# Walking Through a Minibinder Design Run Against an EssD-like Domain

The target is a type VII secretion system protein, EssD-like domain-containing protein, from Actinomyces; the sequence shown may be one domain of it.

Target sequence: MEVDGHMEPLDKANGEKGVRSAHTQRKVKALGDDLPGEHNGGHGAGTQFHGPPEKINVVAMLKEVNQNFPDSGFKSYHALETDIAKNPGNYQNFAVDFNYRDPAGPELTNTERVPTDFKATWTDAEGIPRREKFVNHPEKGHP

Starting binder, 64 residues: EIHYRNVFVFVGGPRPLNSQREIERVIERREKARVWMEDGHLYLRVKLPSGDIYTFVERRVPIQ

Modelled complex:
Amino acid sequence: MEVDGHMEPLDKANGEKGVRSAHTQRKVKALGDDLPGEHNGGHGAGTQFHGPPEKINVVAMLKEVNQNFPDSGFKSYHALETDIAKNPGNYQNFAVDFNYRDPAGPELTNTERVPTDFKATWTDAEGIPRREKFVNHPEKGHP
Amino acid sequence: EIHYRNVFVFVGGPRPLNSQREIERVIERREKARVWMEDGHLYLRVKLPSGDIYTFVERRVPIQ
């Protein structure tokens, strides 16, 4: 969504709906079962922006990142997506970078398939580069 | 009314990936991933621990 590549919202007035796979979301959320905290099967590109329901767009996210819990101490990716939907011109060239734990061996563990963090980058309506980081793990001493 | 879903299709990398199974295997081994939109299309780029980089583009397919 570089120049014309903002996250395009569903045309709800014409009956467009997001497509989800509960089976895929359950499988992906289970990747976080050995980590502290409750995980959801979140989406890299949200379904409200035509994000696909397939596993390649489903990401294990902490509940506090995937939903909006203002008192949690986590930045909410859902809150960012909500603002994108209301103000799409403020989010040009939108991209999200997901970072993962280094593999300990030749086969990835479930935990290694859960992002540790991800970063959204965009250019705002005034042409200013913007960034936001989403921490995706609970730690002692971290809210 | 027509409902669509999006799937990722191989665009570029060190070798072609010809099936969704192969694409999923590569994506599952990612060390880093980037999602962005370009020219109205959703792209995914993954980097593997080997340093290999694969790029995919979404395609919209009708559900029925």

Every structure and every outcome below was computed by a model, and none was measured in an experiment.

## Round 1: F8P + M37F

Binding was evaluated for F8P + M37F, which was predicted to neither help nor hurt binding. F8 sits in the binder's first strand and M37 in its second. The model could not place either version of the binder reliably on the target, so there were no contacts to explain the result. The starting design remained the current lead.

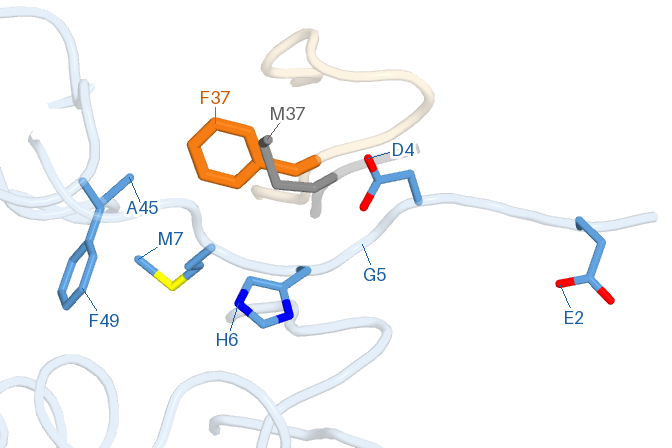
Close-up of M37F, with the old side chain in gray, the new one in orange and target residues, including H6, M7 and F49, in blue. Here and below, any dashes link polar atoms that lie close in one sampled model; the text counts only contacts that most of the models share.

## Round 2: M37Y + D39K

When M37Y + D39K was introduced into the current lead, predicted binding to the target held steady. Position 37 received a different aromatic, and the loop residue D39 exchanged a negative charge for a positive one. Again no trustworthy placement emerged, so the contacts could not say why. Neither replacement was kept.

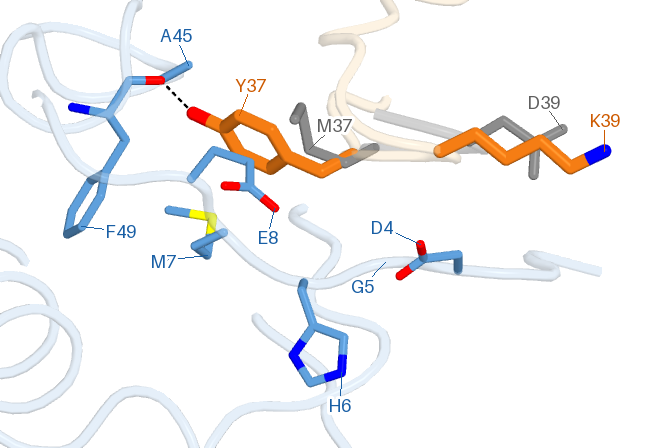
Close-up of M37Y and D39K, with target residues including D4, H6, M7 and E8.

## Round 3: V35I

Entry for V35I: relative to the current lead, predicted binding improved. This single replacement in strand 2 came with a pose that could be read. I35 lay against the target's G44 and F98, while its backbone hydrogen-bonded with that of V96. Isoleucine is slightly larger than valine and just as greasy, so it may have filled the space beside F98 better. V35I was carried forward.

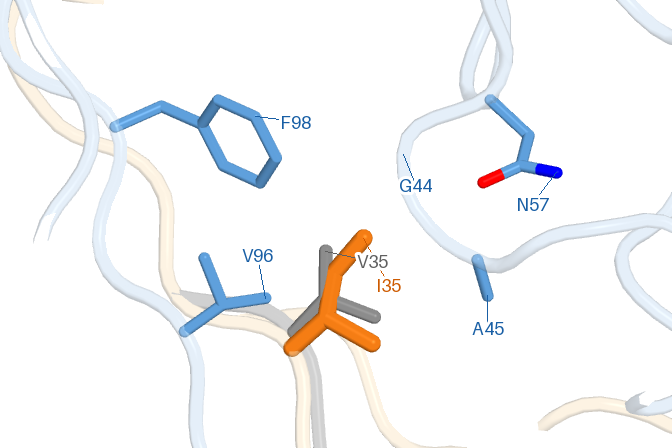
Close-up of V35I, with target residues G44, A45, N57, V96 and F98.

## Round 4: E31R + E38R

The binder was altered by E31R + E38R, and its predicted grip on the target was tightened. Both positions are in strand 2. E31 had only a backbone pairing with the target's Y100; R31 kept it, added a side-chain hydrogen bond to Y100's backbone and formed a salt bridge with D102. E38 had touched nothing consistently, whereas R38 paired with D4. Trading negative for positive charge beside target aspartates probably helped, though the pose also shifted and the two effects cannot be separated. Both replacements were carried forward.

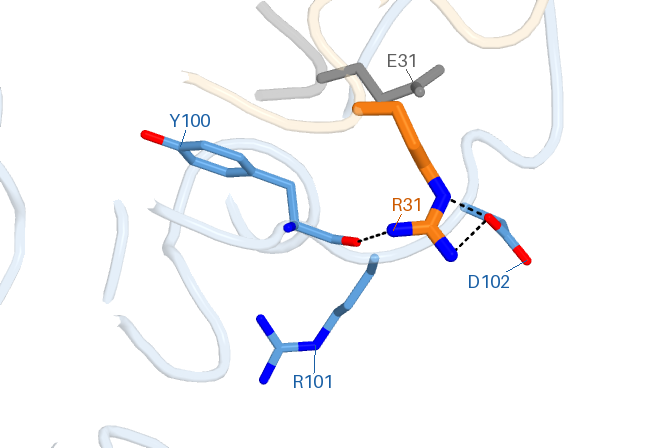
Close-up of E31R, with target residues Y100, R101 and D102.

## Round 5: N6D + P49R

Were the binder to take on N6D + P49R, the predicted result would be an improvement in binding. In strand 1, D6 stayed against the target's E54, an awkward pairing of like charges. In a loop, R49 kept P49's contact with P103. Elsewhere, R31 gave up its salt bridge with D102 but gained side-chain hydrogen bonds to the backbones of R101 and E112. The direct contacts do not account for the gain, and neither replacement can claim it. Both were carried forward.

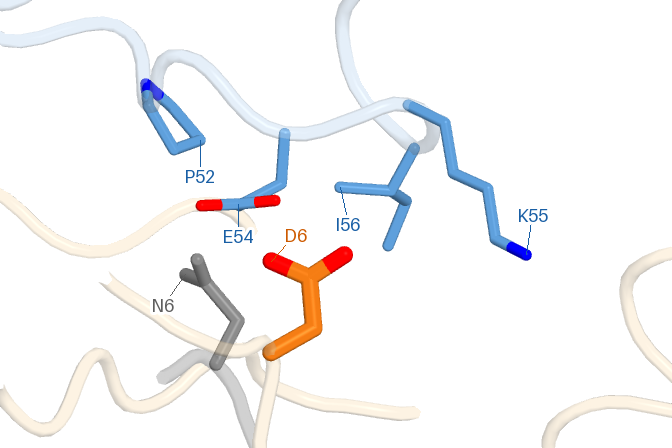
Close-up of N6D, with target residues P52, E54, K55 and I56.

## Round 6: A33L + M37F

Binding was evaluated for A33L + M37F, which was predicted to help. In strand 2, A33 had offered only a backbone pairing with the target's F98; L33 kept it and laid its side chain on the ring. F37 rested on G5, H6 and M7, giving up M37's contacts with A45 and H50. The pose shifted too, moving D6 away from E54 and returning F8 to P52 and N57. Leucine's larger greasy surface against F98 is a likely contributor, but the pair was tested together. Both were carried forward.

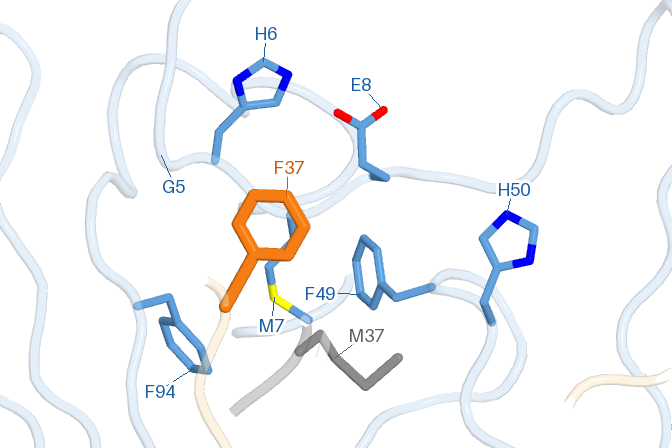
Close-up of M37F, with target residues including H6, M7, H50 and F94.

## Round 7: F37E + V46F

When F37E + V46F was introduced into the current lead, predicted binding to the target improved. E37 kept all of F37's contacts: G5, H6 and M7, plus the backbone pairing with F94. In strand 3, F46 remained on the target's I56, as V46 had been. A bigger aromatic side chain could cover more of that isoleucine, though this is only an inference and the round does not isolate it. Both replacements were carried forward.

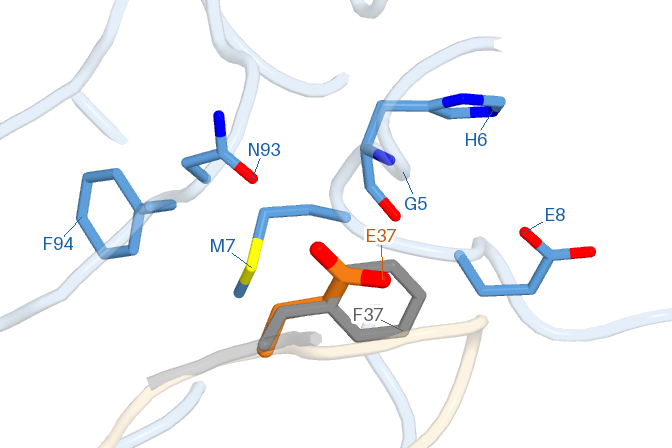
Close-up of F37E, with target residues including H6, M7, N93 and F94.

## Round 8: D6T + E28D

Entry for D6T + E28D: relative to the current lead, predicted binding deteriorated. D6 had by now settled beside the target's H50, hydrogen-bonded to it and also touching P52. T6 still touched H50 but lost the hydrogen bond and P52. In helix 1, D28 formed a salt bridge with R113 in place of E28's backbone hydrogen bond. The lost link to H50 may explain the decline. Neither replacement was kept.

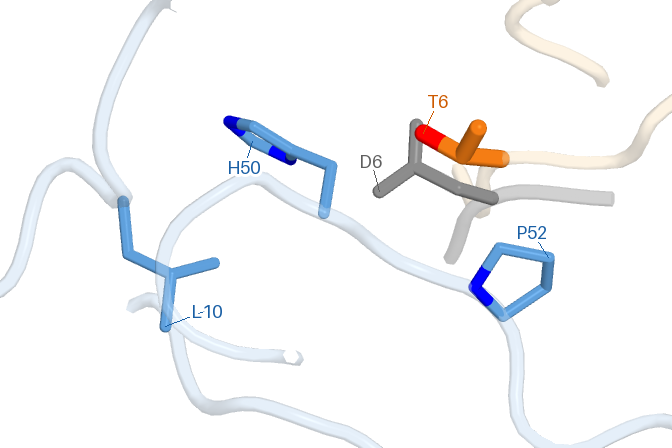
Close-up of D6T, with target residues L10, H50 and P52.

## Round 9: E24G + R34L

The binder was altered by E24G + R34L, and its predicted grip on the target was loosened severely. E24, in helix 1, had rested on the target's K55, and R34, in strand 2, had formed a salt bridge with D97. With both replaced, the model no longer found a dependable placement. Leucine cannot answer D97's charge, a plausible part of the collapse, but glycine at 24 was never tested apart from it. The lead stood.

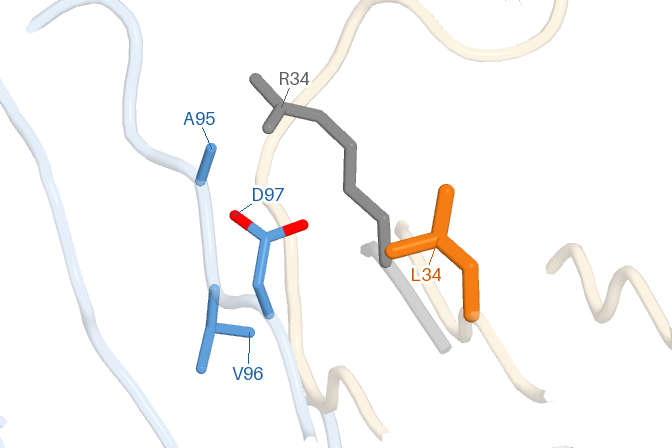
Close-up of R34L, the variant laid onto the earlier design's pose, with target residues A95, V96 and D97.

## Round 10: I2S + F8Y

Were the binder to take on I2S + F8Y, the predicted result would be a loss of binding. I2, in a loop near the start of the chain, had only grazed the target's G15, and S2 lost even that. Y8 kept every contact of F8, with P52, I56 and N57. The contacts therefore explain little; tyrosine's added polar group may suit this greasy patch less well. Neither replacement was kept.

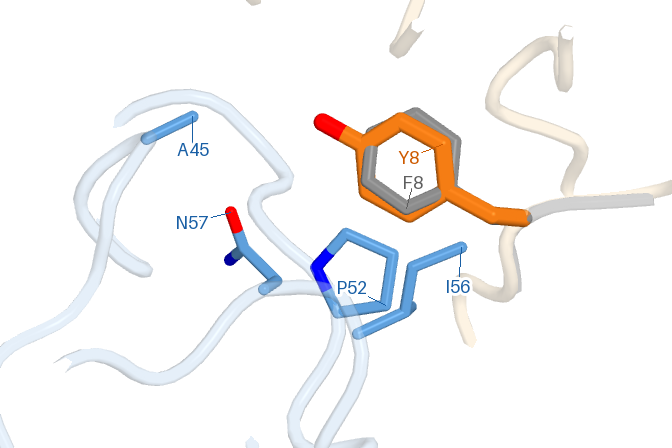
Close-up of F8Y, with target residues A45, P52, I56 and N57.

## Round 11: R31Q

Binding was evaluated for R31Q, which was predicted to neither help nor hurt binding. R31 had touched the target's Y100 and L108, and its side chain had hydrogen-bonded to the backbones of R101 and E112. Q31 lost those bonds and Y100, kept L108 and touched P103. Glutamine is still polar and fairly long, which may be why the loss was tolerated. With no gain, R31 stayed.

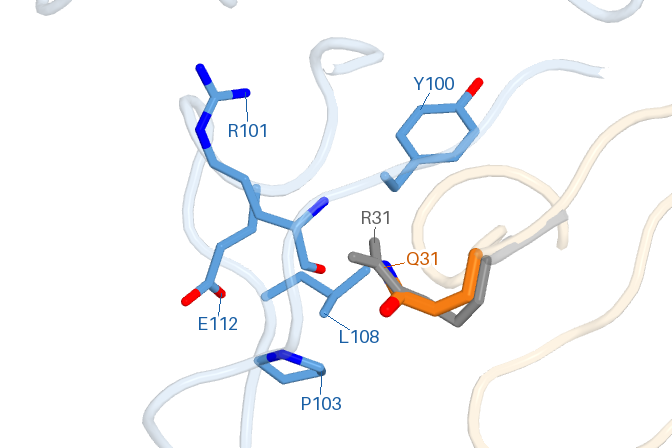
Close-up of R31Q, with target residues Y100, R101, P103, L108 and E112.

## Round 12: R5H + R60K

When R5H + R60K was introduced into the current lead, predicted binding to the target declined. In strand 1, R5 had formed a salt bridge with the target's E54; H5 held no stable contact. In strand 4, R60 had paired with E16, while K60 merely brushed H50. Losing two charge pairs probably hurt, and since lysine is also positive, charge alone did not preserve the second. D6 also lost H50. Neither replacement was kept.

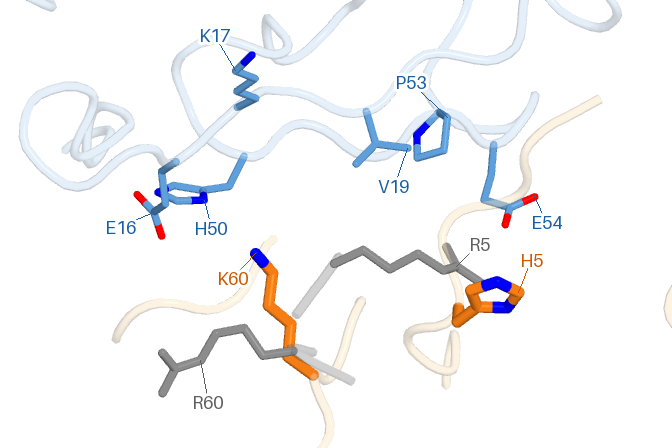
Close-up of R60K and R5H, with target residues including E16, H50 and E54.

## Round 13: V7M + K32D

Entry for V7M + K32D: relative to the current lead, predicted binding deteriorated. V7, in strand 1, had lain at the edge of contact with the target's P52 and E54, and M7 of the binder held nothing steadily. K32, in strand 2, had hydrogen-bonded to N99; the shorter, oppositely charged D32 only skimmed F98 and Y100. That lost bond may have contributed, as may D6 losing H50. The lead stood.

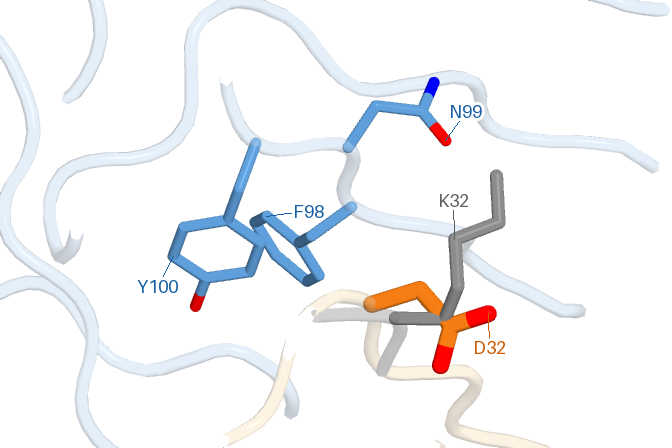
Close-up of K32D, with target residues F98, N99 and Y100.

## Round 14: L33N + W36N

The binder was altered by L33N + W36N, and its predicted grip on the target was loosened severely. Both residues are in strand 2, where L33 had covered the target's F98 and W36 had rested on A95. With asparagine at both, no reliable placement remained. Small polar side chains are poor substitutes for large greasy ones against such partners, which probably explains the damage, though not how it divides. Neither replacement was kept.

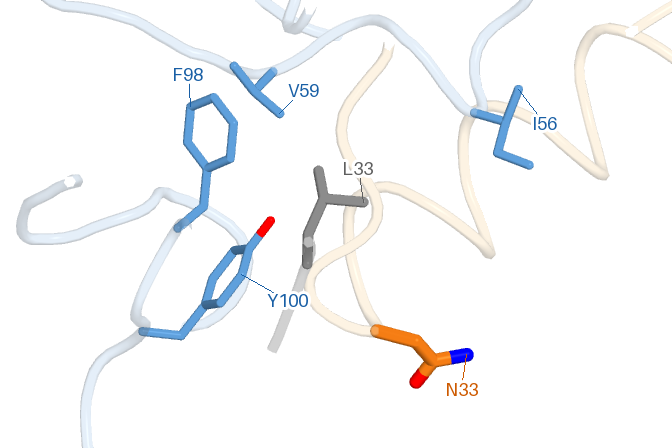
Close-up of L33N, the variant laid onto the earlier design's pose, with target residues I56, V59, F98 and Y100.

## Round 15: I35V + F56R

Were the binder to take on I35V + F56R, the predicted result would be a large loss of binding. V35 kept its neighbor G44 and the backbone pairing with V96, and added A45. In strand 4, R56 still touched the target's I56 and formed a salt bridge with E54, but R5 lost its own bridge to that same glutamate. The new charge pair may thus have merely displaced an old one. The lead stood.

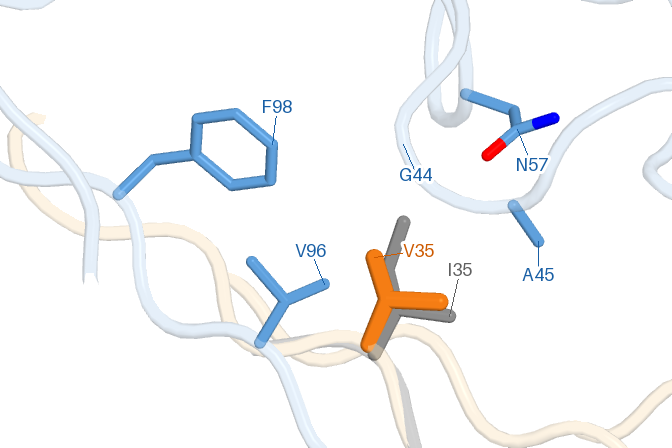
Close-up of I35V, with target residues G44, A45, N57, V96 and F98.

## Round 16: H3N + E28D

Binding was evaluated for H3N + E28D, which was predicted to neither help nor hurt binding. H3, in a loop, had made only marginal contact with the target's G15 and K17, and N3 made none that lasted. D28 kept E28's contact and backbone hydrogen bond with R113 and added a salt bridge with K55. Keeping the negative charge may be why position 28 accepted the change. The lead was left as it was.

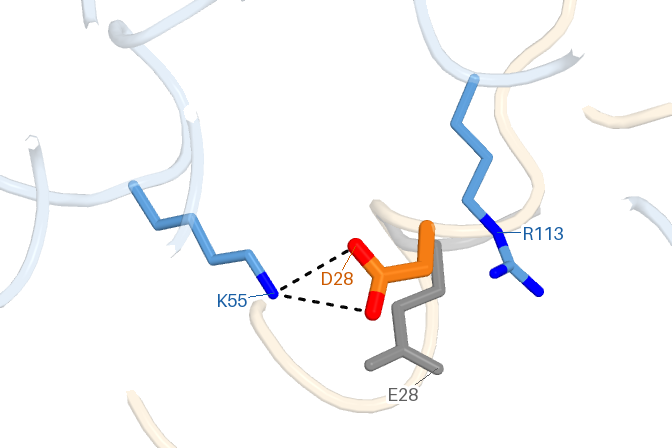
Close-up of E28D, with target residues K55 and R113.

## Round 17: E28S + R60M

When E28S + R60M was introduced into the current lead, predicted binding to the target declined. S28 only skimmed L108 and R113, without E28's backbone hydrogen bond to R113. M60 lost R60's salt bridge with E16 and found no steady partner. Both new side chains are uncharged, so lost charge complementarity is a reasonable explanation, shared between them. Neither replacement was kept.

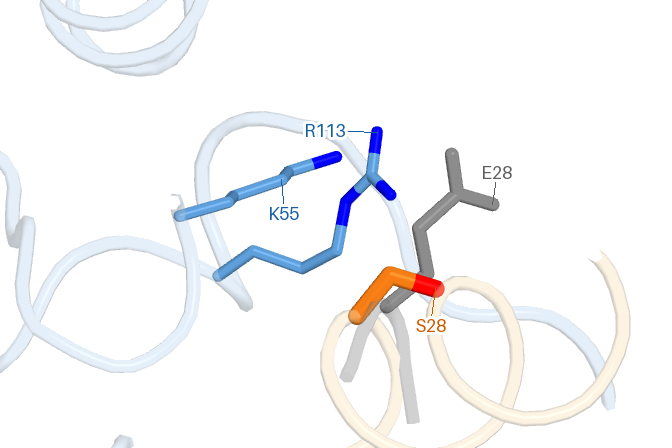
Close-up of E28S, with target residues K55 and R113.

## Round 18: V7D + R31Y

Entry for V7D + R31Y: relative to the current lead, predicted binding deteriorated sharply. D7 held no steady contact. Y31 paired backbone to backbone with the target's Y100 but lost R31's side-chain hydrogen bonds to R101 and E112. The pose shifted, and D6 lost H50. Since R31Q had shed the same bonds harmlessly, their loss alone is a weak explanation; a negative charge at position 7, near E54, may have added to the trouble. The lead stood.

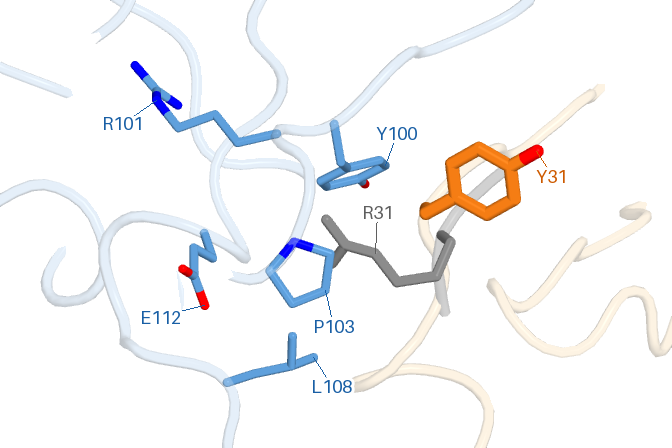
Close-up of R31Y, with target residues Y100, R101, P103, L108 and E112.

## The overall best

The best design was the one reached in round 7, carrying V35I, E31R, E38R, N6D, P49R, A33L, M37E and V46F relative to the start. It was predicted to bind far better than the starting design.

Final binder: EIHYRDVFVFVGGPRPLNSQREIERVIERRRKLRIWERDGHLYLRFKLRSGDIYTFVERRVPIQ

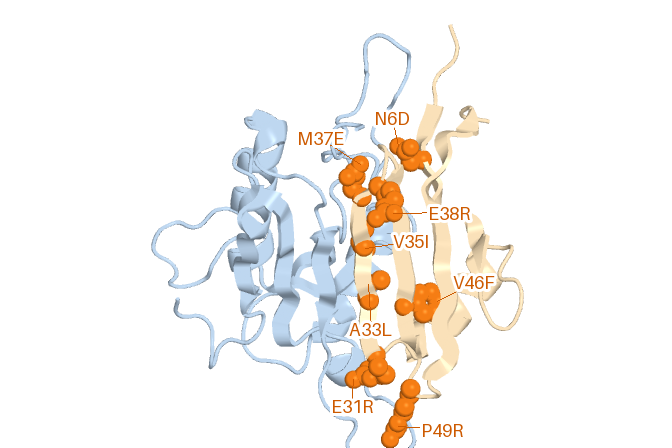
The whole final complex, with the target in pale blue, the binder in pale orange and the side chains that differ from the start as orange spheres.

## What this target wants from a binder

The predictions favor a binder whose second strand runs along the target's stretch from F94 to Y100. Greasy side chains belong at 33, 35 and 36, facing F98, G44 and A95. The clearest single lesson is isoleucine over valine at 35, tested alone in round 3. Between them, K32 reaches N99 and R34 pairs with D97; replacing either coincided with a loss, always alongside a second change.

The target's I56 calls for a greasy cluster: F8, I23, I27, L44, F46 and F56. Polar or charged replacements at 8 and 56 came with losses, though never alone.

Around this core, charge should be matched. The predictions favor arginine at 5 for E54 and at 60 for E16, an acid at 28 near R113 and K55, and aspartate at 6 beside H50. Position 31 accepts arginine or glutamine, while tyrosine did badly in a pair. Position 37 is forgiving, having taken both phenylalanine and glutamate in improving rounds.

What to avoid, on these predictions, is asparagine in the strand's greasy positions, uncharged side chains where a salt bridge stands, and an acid at 7, near E54. Where replacements were paired, each of these remains a lead to test singly.